# Nanobody edits against a phenylacetic acid degradation protein

The target is the phenylacetic acid degradation protein of *Fervidicoccus fontis*.

Target sequence: MSEAINKSEIREKIIEALKGVYDPEIPVNIYDLGLIYEIQVNDDMSVYIRMGLTTPFCPMVSSIVSVVEEEVEKKLSSLGFKKVYVDIDISKPWSAKMITKEGREQLKSIYGYDIVEEMIKREEEMMSSEKT

Starting nanobody, numbered sequentially along the chain: QVQLVESGGGLVQAGGSLRLSCAASGINIKLYSMAWYRQDPGKQRALVARIYVLGSIVYDDSVKGRFTISRDNAKNTVHLQMNSLKPEDTAVYYCNAYDGPLGENYWGQGTQVTVSS

All structures and binding outcomes are computed predictions, not measurements.

## Round 1: Tyr98→Phe and Leu102→Ile

With Tyr98→Phe and Leu102→Ile in CDR3, the nanobody is predicted to bind worse. Phe98 keeps the contact with target Glu25. Ile102 still meets target Ile115, Glu118 and Arg122, but loses Met119 and the backbone hydrogen bond to Arg122. Branching nearer the backbone may suit this helical surface less well. The starting design stays.

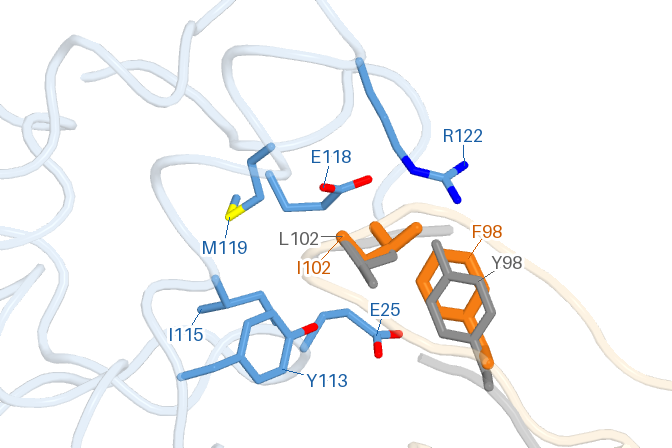
Leu102→Ile and Tyr98→Phe, with old side chains in gray, new ones in orange, and target residues including Glu25, Met119 and Arg122 in blue. Here and below, any dashes link polar atoms that lie close in one sampled model; only those that persist from model to model count as bonds in the text.

## Round 2: Tyr52→Ile and Tyr98→Val

When Tyr52→Ile and Tyr98→Val are introduced, predicted binding is greatly weakened. Tyr52 in CDR2 originally rests against target Pro24 and Glu25, and Tyr98 against Glu25. The variant cannot be placed reliably and is dropped. Smaller aliphatic side chains may cover this target loop less well than aromatic rings.

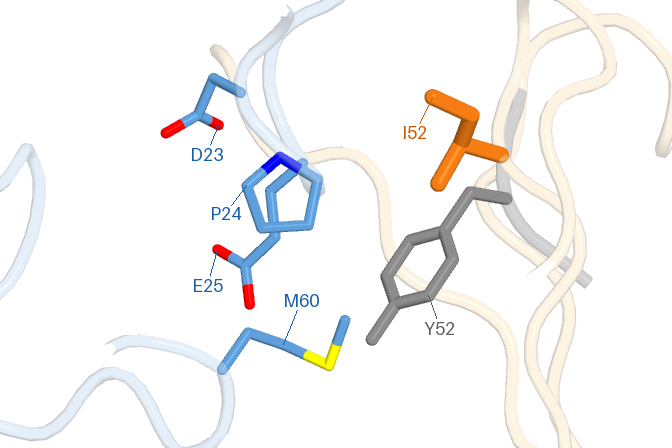
Tyr52→Ile beside target Asp23, Pro24, Glu25 and Met60.

## Round 3: Val53→Phe and Leu54→Glu

For Val53→Phe and Leu54→Glu in CDR2, the predicted outcome is a loss of affinity. Val53 originally touches target Pro27, and Leu54 touches target Tyr22. Added bulk or charge could be responsible, but the variant yields no dependable complex to distinguish them. Neither edit is kept.

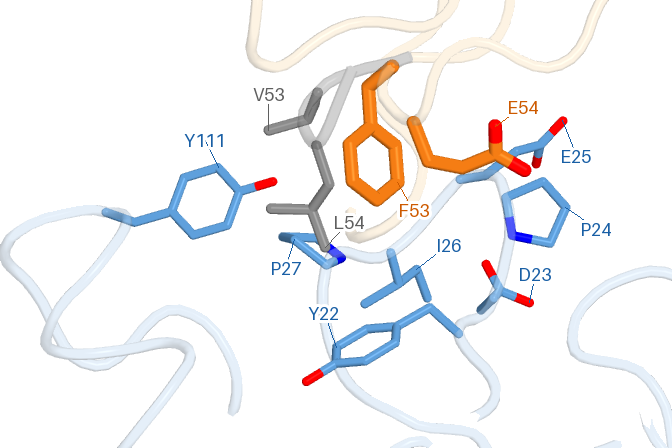
Val53→Phe and Leu54→Glu along the target stretch from Tyr22 to Pro27.

## Round 4: Val53→Ile and Asp99→Phe

With Val53→Ile and Asp99→Phe, the nanobody is expected to bind better. Position 53 shifts its contact from target Pro27 to Glu25. In CDR3, Asp99 has no consistent partner, whereas Phe99 lies against target Tyr111 and Ile115. Covering that hydrophobic patch plausibly helps, although neither edit is tested alone. Both are carried forward.

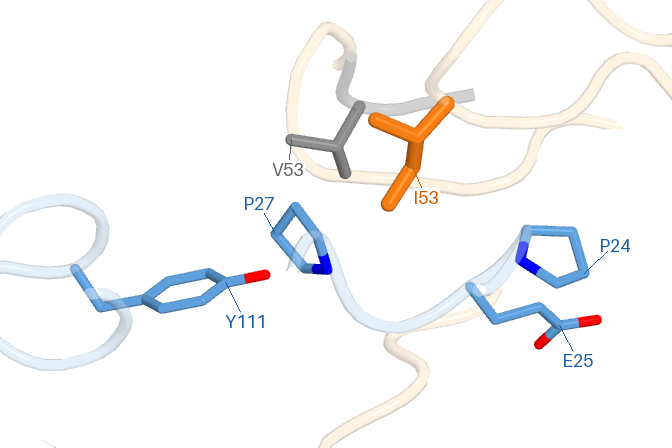
Val53→Ile among target Pro24, Glu25, Pro27 and Tyr111.

## Round 5: Ser33→Thr and Phe99→Leu

When Ser33→Thr and Phe99→Leu enter the best design so far, predicted binding is essentially unchanged. In CDR1, Ser33 grazes target Glu25, and Thr33 only brushes Pro24 and Glu25. Leu99 retains target Tyr111 but loses Ile115, so a smaller hydrophobic residue seems tolerable in this pairing. The edits are not adopted.

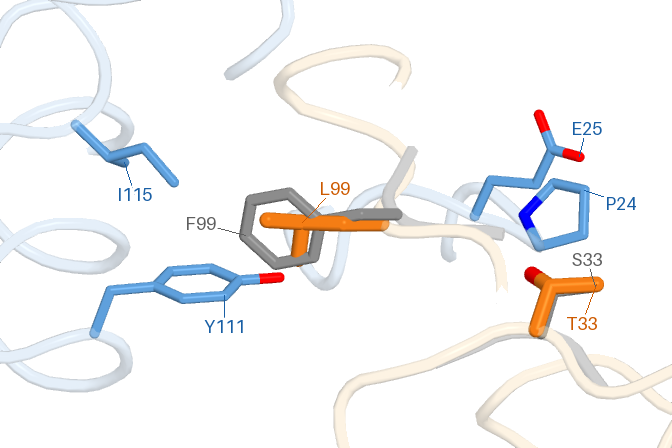
Phe99→Leu and Ser33→Thr with target Pro24, Glu25, Tyr111 and Ile115.

## Round 6: Tyr52→Val and Leu102→Ile

For Tyr52→Val and Leu102→Ile, the prediction is lower affinity. Tyr52 now spans target Pro24, Glu25 and Met60, while valine reaches only Pro24. Position 102 keeps target Glu118 but exchanges Met119 for Arg122. Losing Met119 echoes round 1, though either edit could carry the cost. Both are discarded.

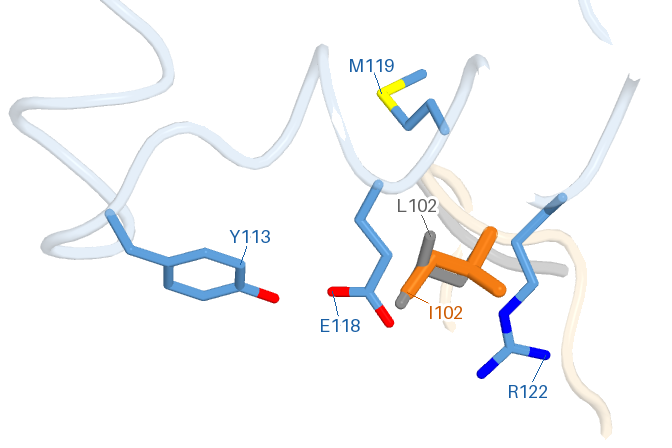
Leu102→Ile near target Tyr113, Glu118, Met119 and Arg122.

## Round 7: Leu54→Asp and Gly100→Lys

With Leu54→Asp and Gly100→Lys, the modelled nanobody ends up binding better. Gly100 only skims target Glu25 and Ile26. Lys100 lies along both and target Thr54, and hydrogen-bonds to the Thr54 backbone and to Thr55. Its long chain and polar tip appear suited to this mixed surface.

Binder position 54 moves from target Tyr22 to Pro24 and may also contribute. Elsewhere, binder Val58 gains target Pro59, binder Tyr98 loses Glu25, and binder Pro101 loses Ile26 and Tyr111. Both edits are kept.

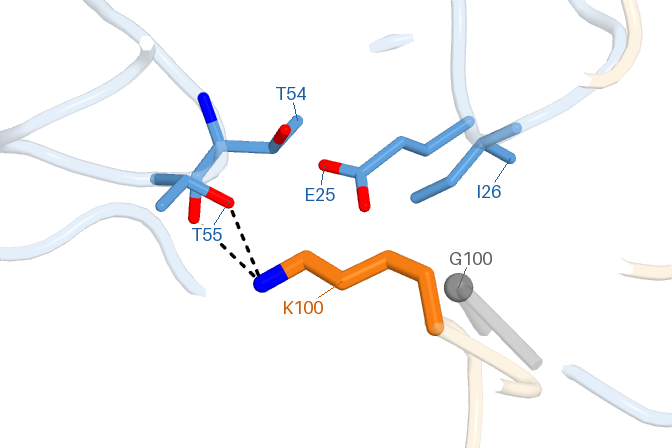
Gly100→Lys beside target Glu25, Ile26, Thr54 and Thr55.

## Round 8: Phe99→Trp and Pro101→Lys

When Phe99→Trp and Pro101→Lys are introduced, predicted binding falls sharply. Beforehand, Phe99 contacts target Tyr111 and Ile115, and Pro101 contacts target Ile115 and Met119. The variant has no trustworthy placement and is set aside. The larger ring may crowd the patch, while lysine removes proline's rigidity and brings charge to a nonpolar surface.

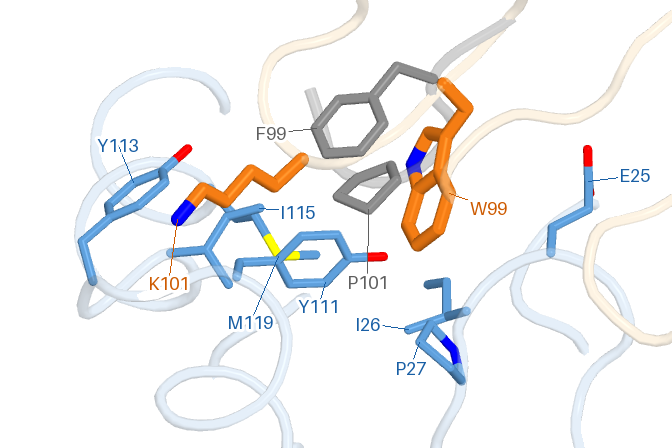
Pro101→Lys and Phe99→Trp, laid onto the earlier design's pose, near target Tyr111, Ile115 and Met119.

## Round 9: Tyr52→Pro and Leu102→Pro

For Tyr52→Pro and Leu102→Pro, the computed outcome is a large loss of affinity. No reliable complex emerges, and neither edit stays. Proline probably cannot match the reach of Tyr52 across target Pro24, Glu25 and Met60, or that of Leu102 across target Ile115, Glu118, Met119 and Arg122. It may also distort the binder's backbone.

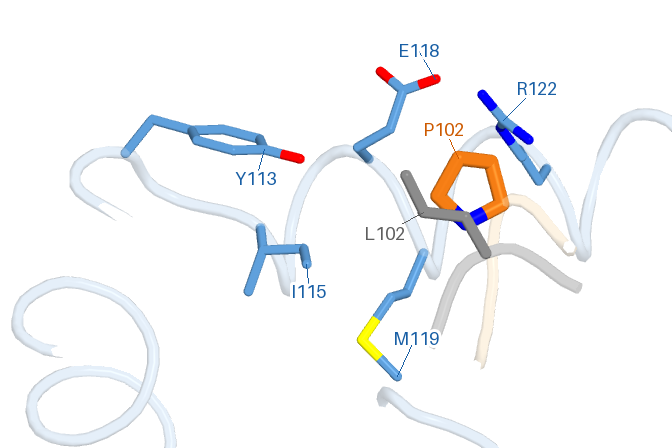
Leu102→Pro, overlaid on the earlier design's pose, near target Ile115, Glu118, Met119 and Arg122.

## Round 10: Tyr52→Arg and Phe99→Val

With Tyr52→Arg and Phe99→Val, the nanobody is predicted to bind far worse. The edits remove one ring from target Pro24, Glu25 and Met60 and another from target Tyr111 and Ile115. Arginine could in principle pair with Glu25, but the variant's position is too uncertain to assign contacts. Both aromatic residues are retained.

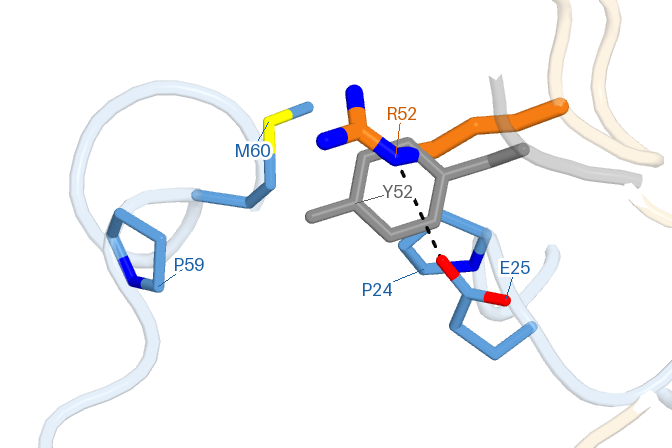
Tyr52→Arg among target Pro24, Glu25, Pro59 and Met60.

## Round 11: Pro101→Arg and Leu102→Ser

When Pro101→Arg and Leu102→Ser are introduced, modelled binding is much weaker. Both original residues sit against target Ile115 and Met119, so polar replacements likely give up hydrophobic burial. No convincing bound arrangement is available to confirm this, and the pair is dropped.

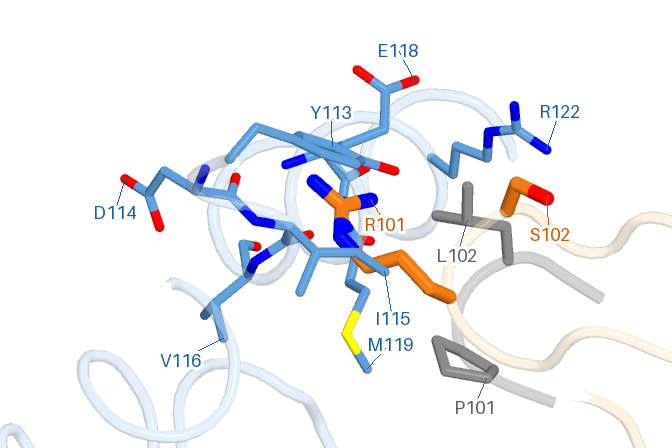
Pro101→Arg and Leu102→Ser, superimposed on the earlier design's pose, near target Ile115, Met119 and Arg122.

## Round 12: Ile53→Val and Ser56→Leu

For Ile53→Val and Ser56→Leu in CDR2, the prediction is a large drop in affinity. Like Ile53, Val53 touches target Glu25 and shares a backbone hydrogen bond with Pro24. Position 56 still meets target Met60, and binder Asp54 even gains a backbone hydrogen bond to Pro24. These contacts do not explain the loss. Neither edit is kept.

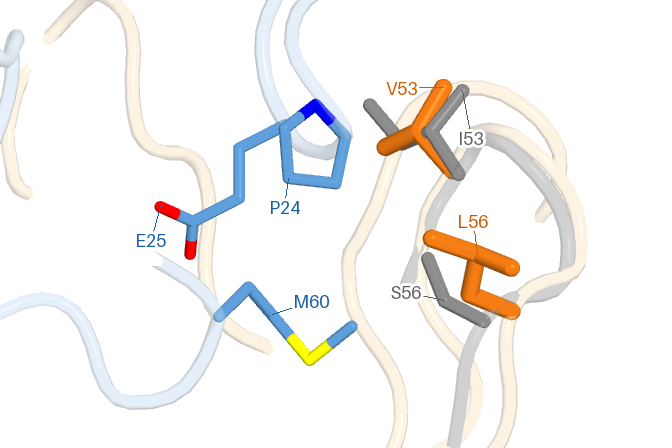
Ile53→Val and Ser56→Leu with target Pro24, Glu25 and Met60.

## Round 13: Ile53→Val and Lys100→Arg

With Ile53→Val and Lys100→Arg, the nanobody is expected to bind about as well as before. Val53 preserves its position's contacts. Arg100 keeps target Glu25, Ile26 and both threonine hydrogen bonds, though it no longer nestles against Thr54. Binder Asp54 again gains its backbone bond, while binder Ser56 and Val58 lose target Met60 and Pro59, respectively.

The result hints that Leu56 is the costlier edit in round 12. The best design so far is unchanged.

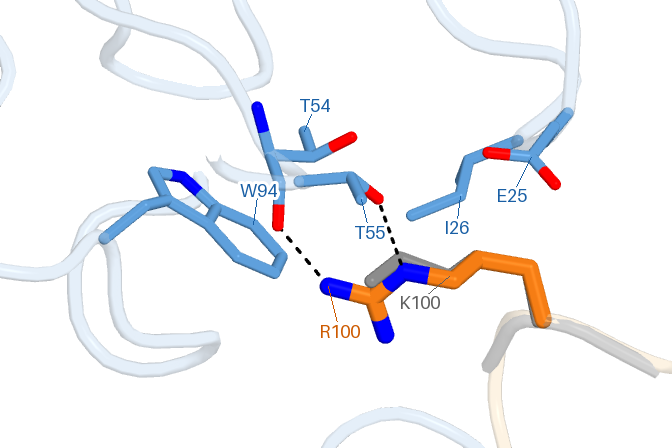
Lys100→Arg beside target Glu25, Ile26, Thr54, Thr55 and Trp94.

## Round 14: Asp54→His and Leu102→Glu

When Asp54→His and Leu102→Glu are introduced, predicted binding is severely weakened. His54 still touches target Pro24, and binder Tyr98 regains Glu25. Glu102 keeps the backbone bond to target Arg122 and adds a hydrogen bond to Tyr113, but gives up all of leucine's packing. A carboxylate probably suits this partly hydrophobic site poorly, especially near target Glu118. Both edits are discarded.

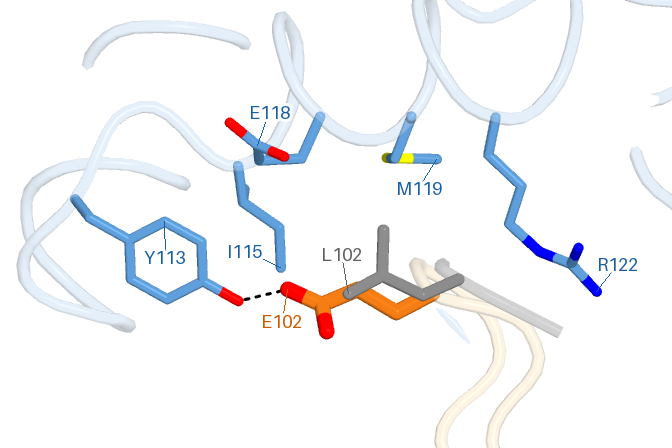
Leu102→Glu among target Tyr113, Ile115, Glu118, Met119 and Arg122.

## Round 15: Ser33→Arg and Val58→Leu

For Ser33→Arg and Val58→Leu, the predicted outcome is a gain of affinity. Ser33 has no stable contact, whereas Arg33 reaches target Glu25 and forms a salt bridge. Leu58 touches target Pro59, as valine does. Binder Leu31 gains target Ile110, and binder Ser56 loses Met60. The charge pair is a plausible source of the gain, although it is not isolated. Both edits are carried forward.

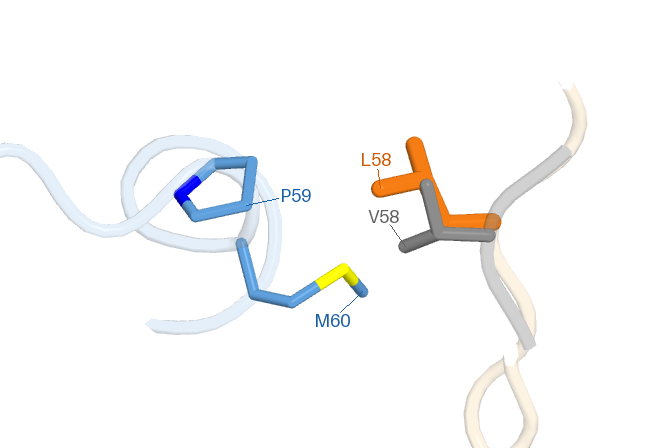
Val58→Leu beside target Pro59 and Met60.

## Round 16: Arg33→Ser and Phe99→Leu

With Arg33→Ser and Phe99→Leu, the modelled nanobody ends up binding worse. The salt bridge to target Glu25 disappears, Leu99 keeps target Tyr111 without Ile115, and binder Leu31 loses target Ile110. Because Leu99 is tolerated alongside Thr33 in round 5, removing arginine seems the likelier cause. Neither edit is adopted.

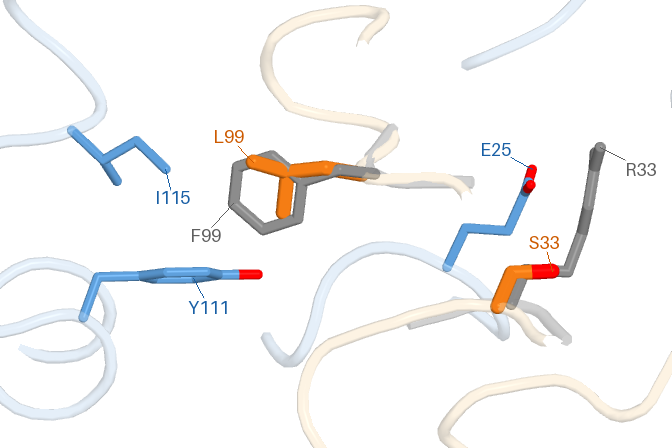
Phe99→Leu and Arg33→Ser with target Glu25, Tyr111 and Ile115.

## The combined edits

The overall best design comes from round 15 and is predicted to bind far better than the start, with a confidently modelled interface. It carries Ser33→Arg, Val53→Ile, Leu54→Asp, Val58→Leu, Asp99→Phe and Gly100→Lys.

Final sequence: QVQLVESGGGLVQAGGSLRLSCAASGINIKLYRMAWYRQDPGKQRALVARIYIDGSILYDDSVKGRFTISRDNAKNTVHLQMNSLKPEDTAVYYCNAYFKPLGENYWGQGTQVTVSS

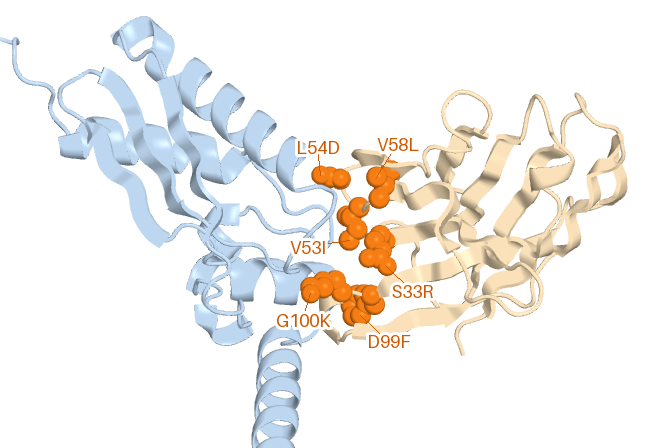
The whole final complex, with the target in pale blue, the binder in pale orange, and side chains that differ from the start as orange spheres.

## What the predictions favor

Against the target's helices, the predictions favor hydrophobic binder residues: Leu31 on Ile110 and Tyr111, Phe99 on Tyr111 and Ile115, and Pro101 and Leu102 on Ile115 and Met119. Target Arg122 is held by the backbone of Leu102 and a salt bridge from binder Glu104.

Around target Glu25, they favor long, positive side chains: Arg33 for the salt bridge, and lysine or apparently arginine at 100 to reach target Thr54 and Thr55. The binder's aromatic Tyr52 spans target Pro24, Glu25 and Met60, supported by Ile53, Asp54 and Leu58 in CDR2.

Because the edits come in pairs, individual penalties remain inferences. Even so, the predictions argue against replacing binder Tyr52 or Leu102, putting positive charge at 101, or introducing leucine at 56.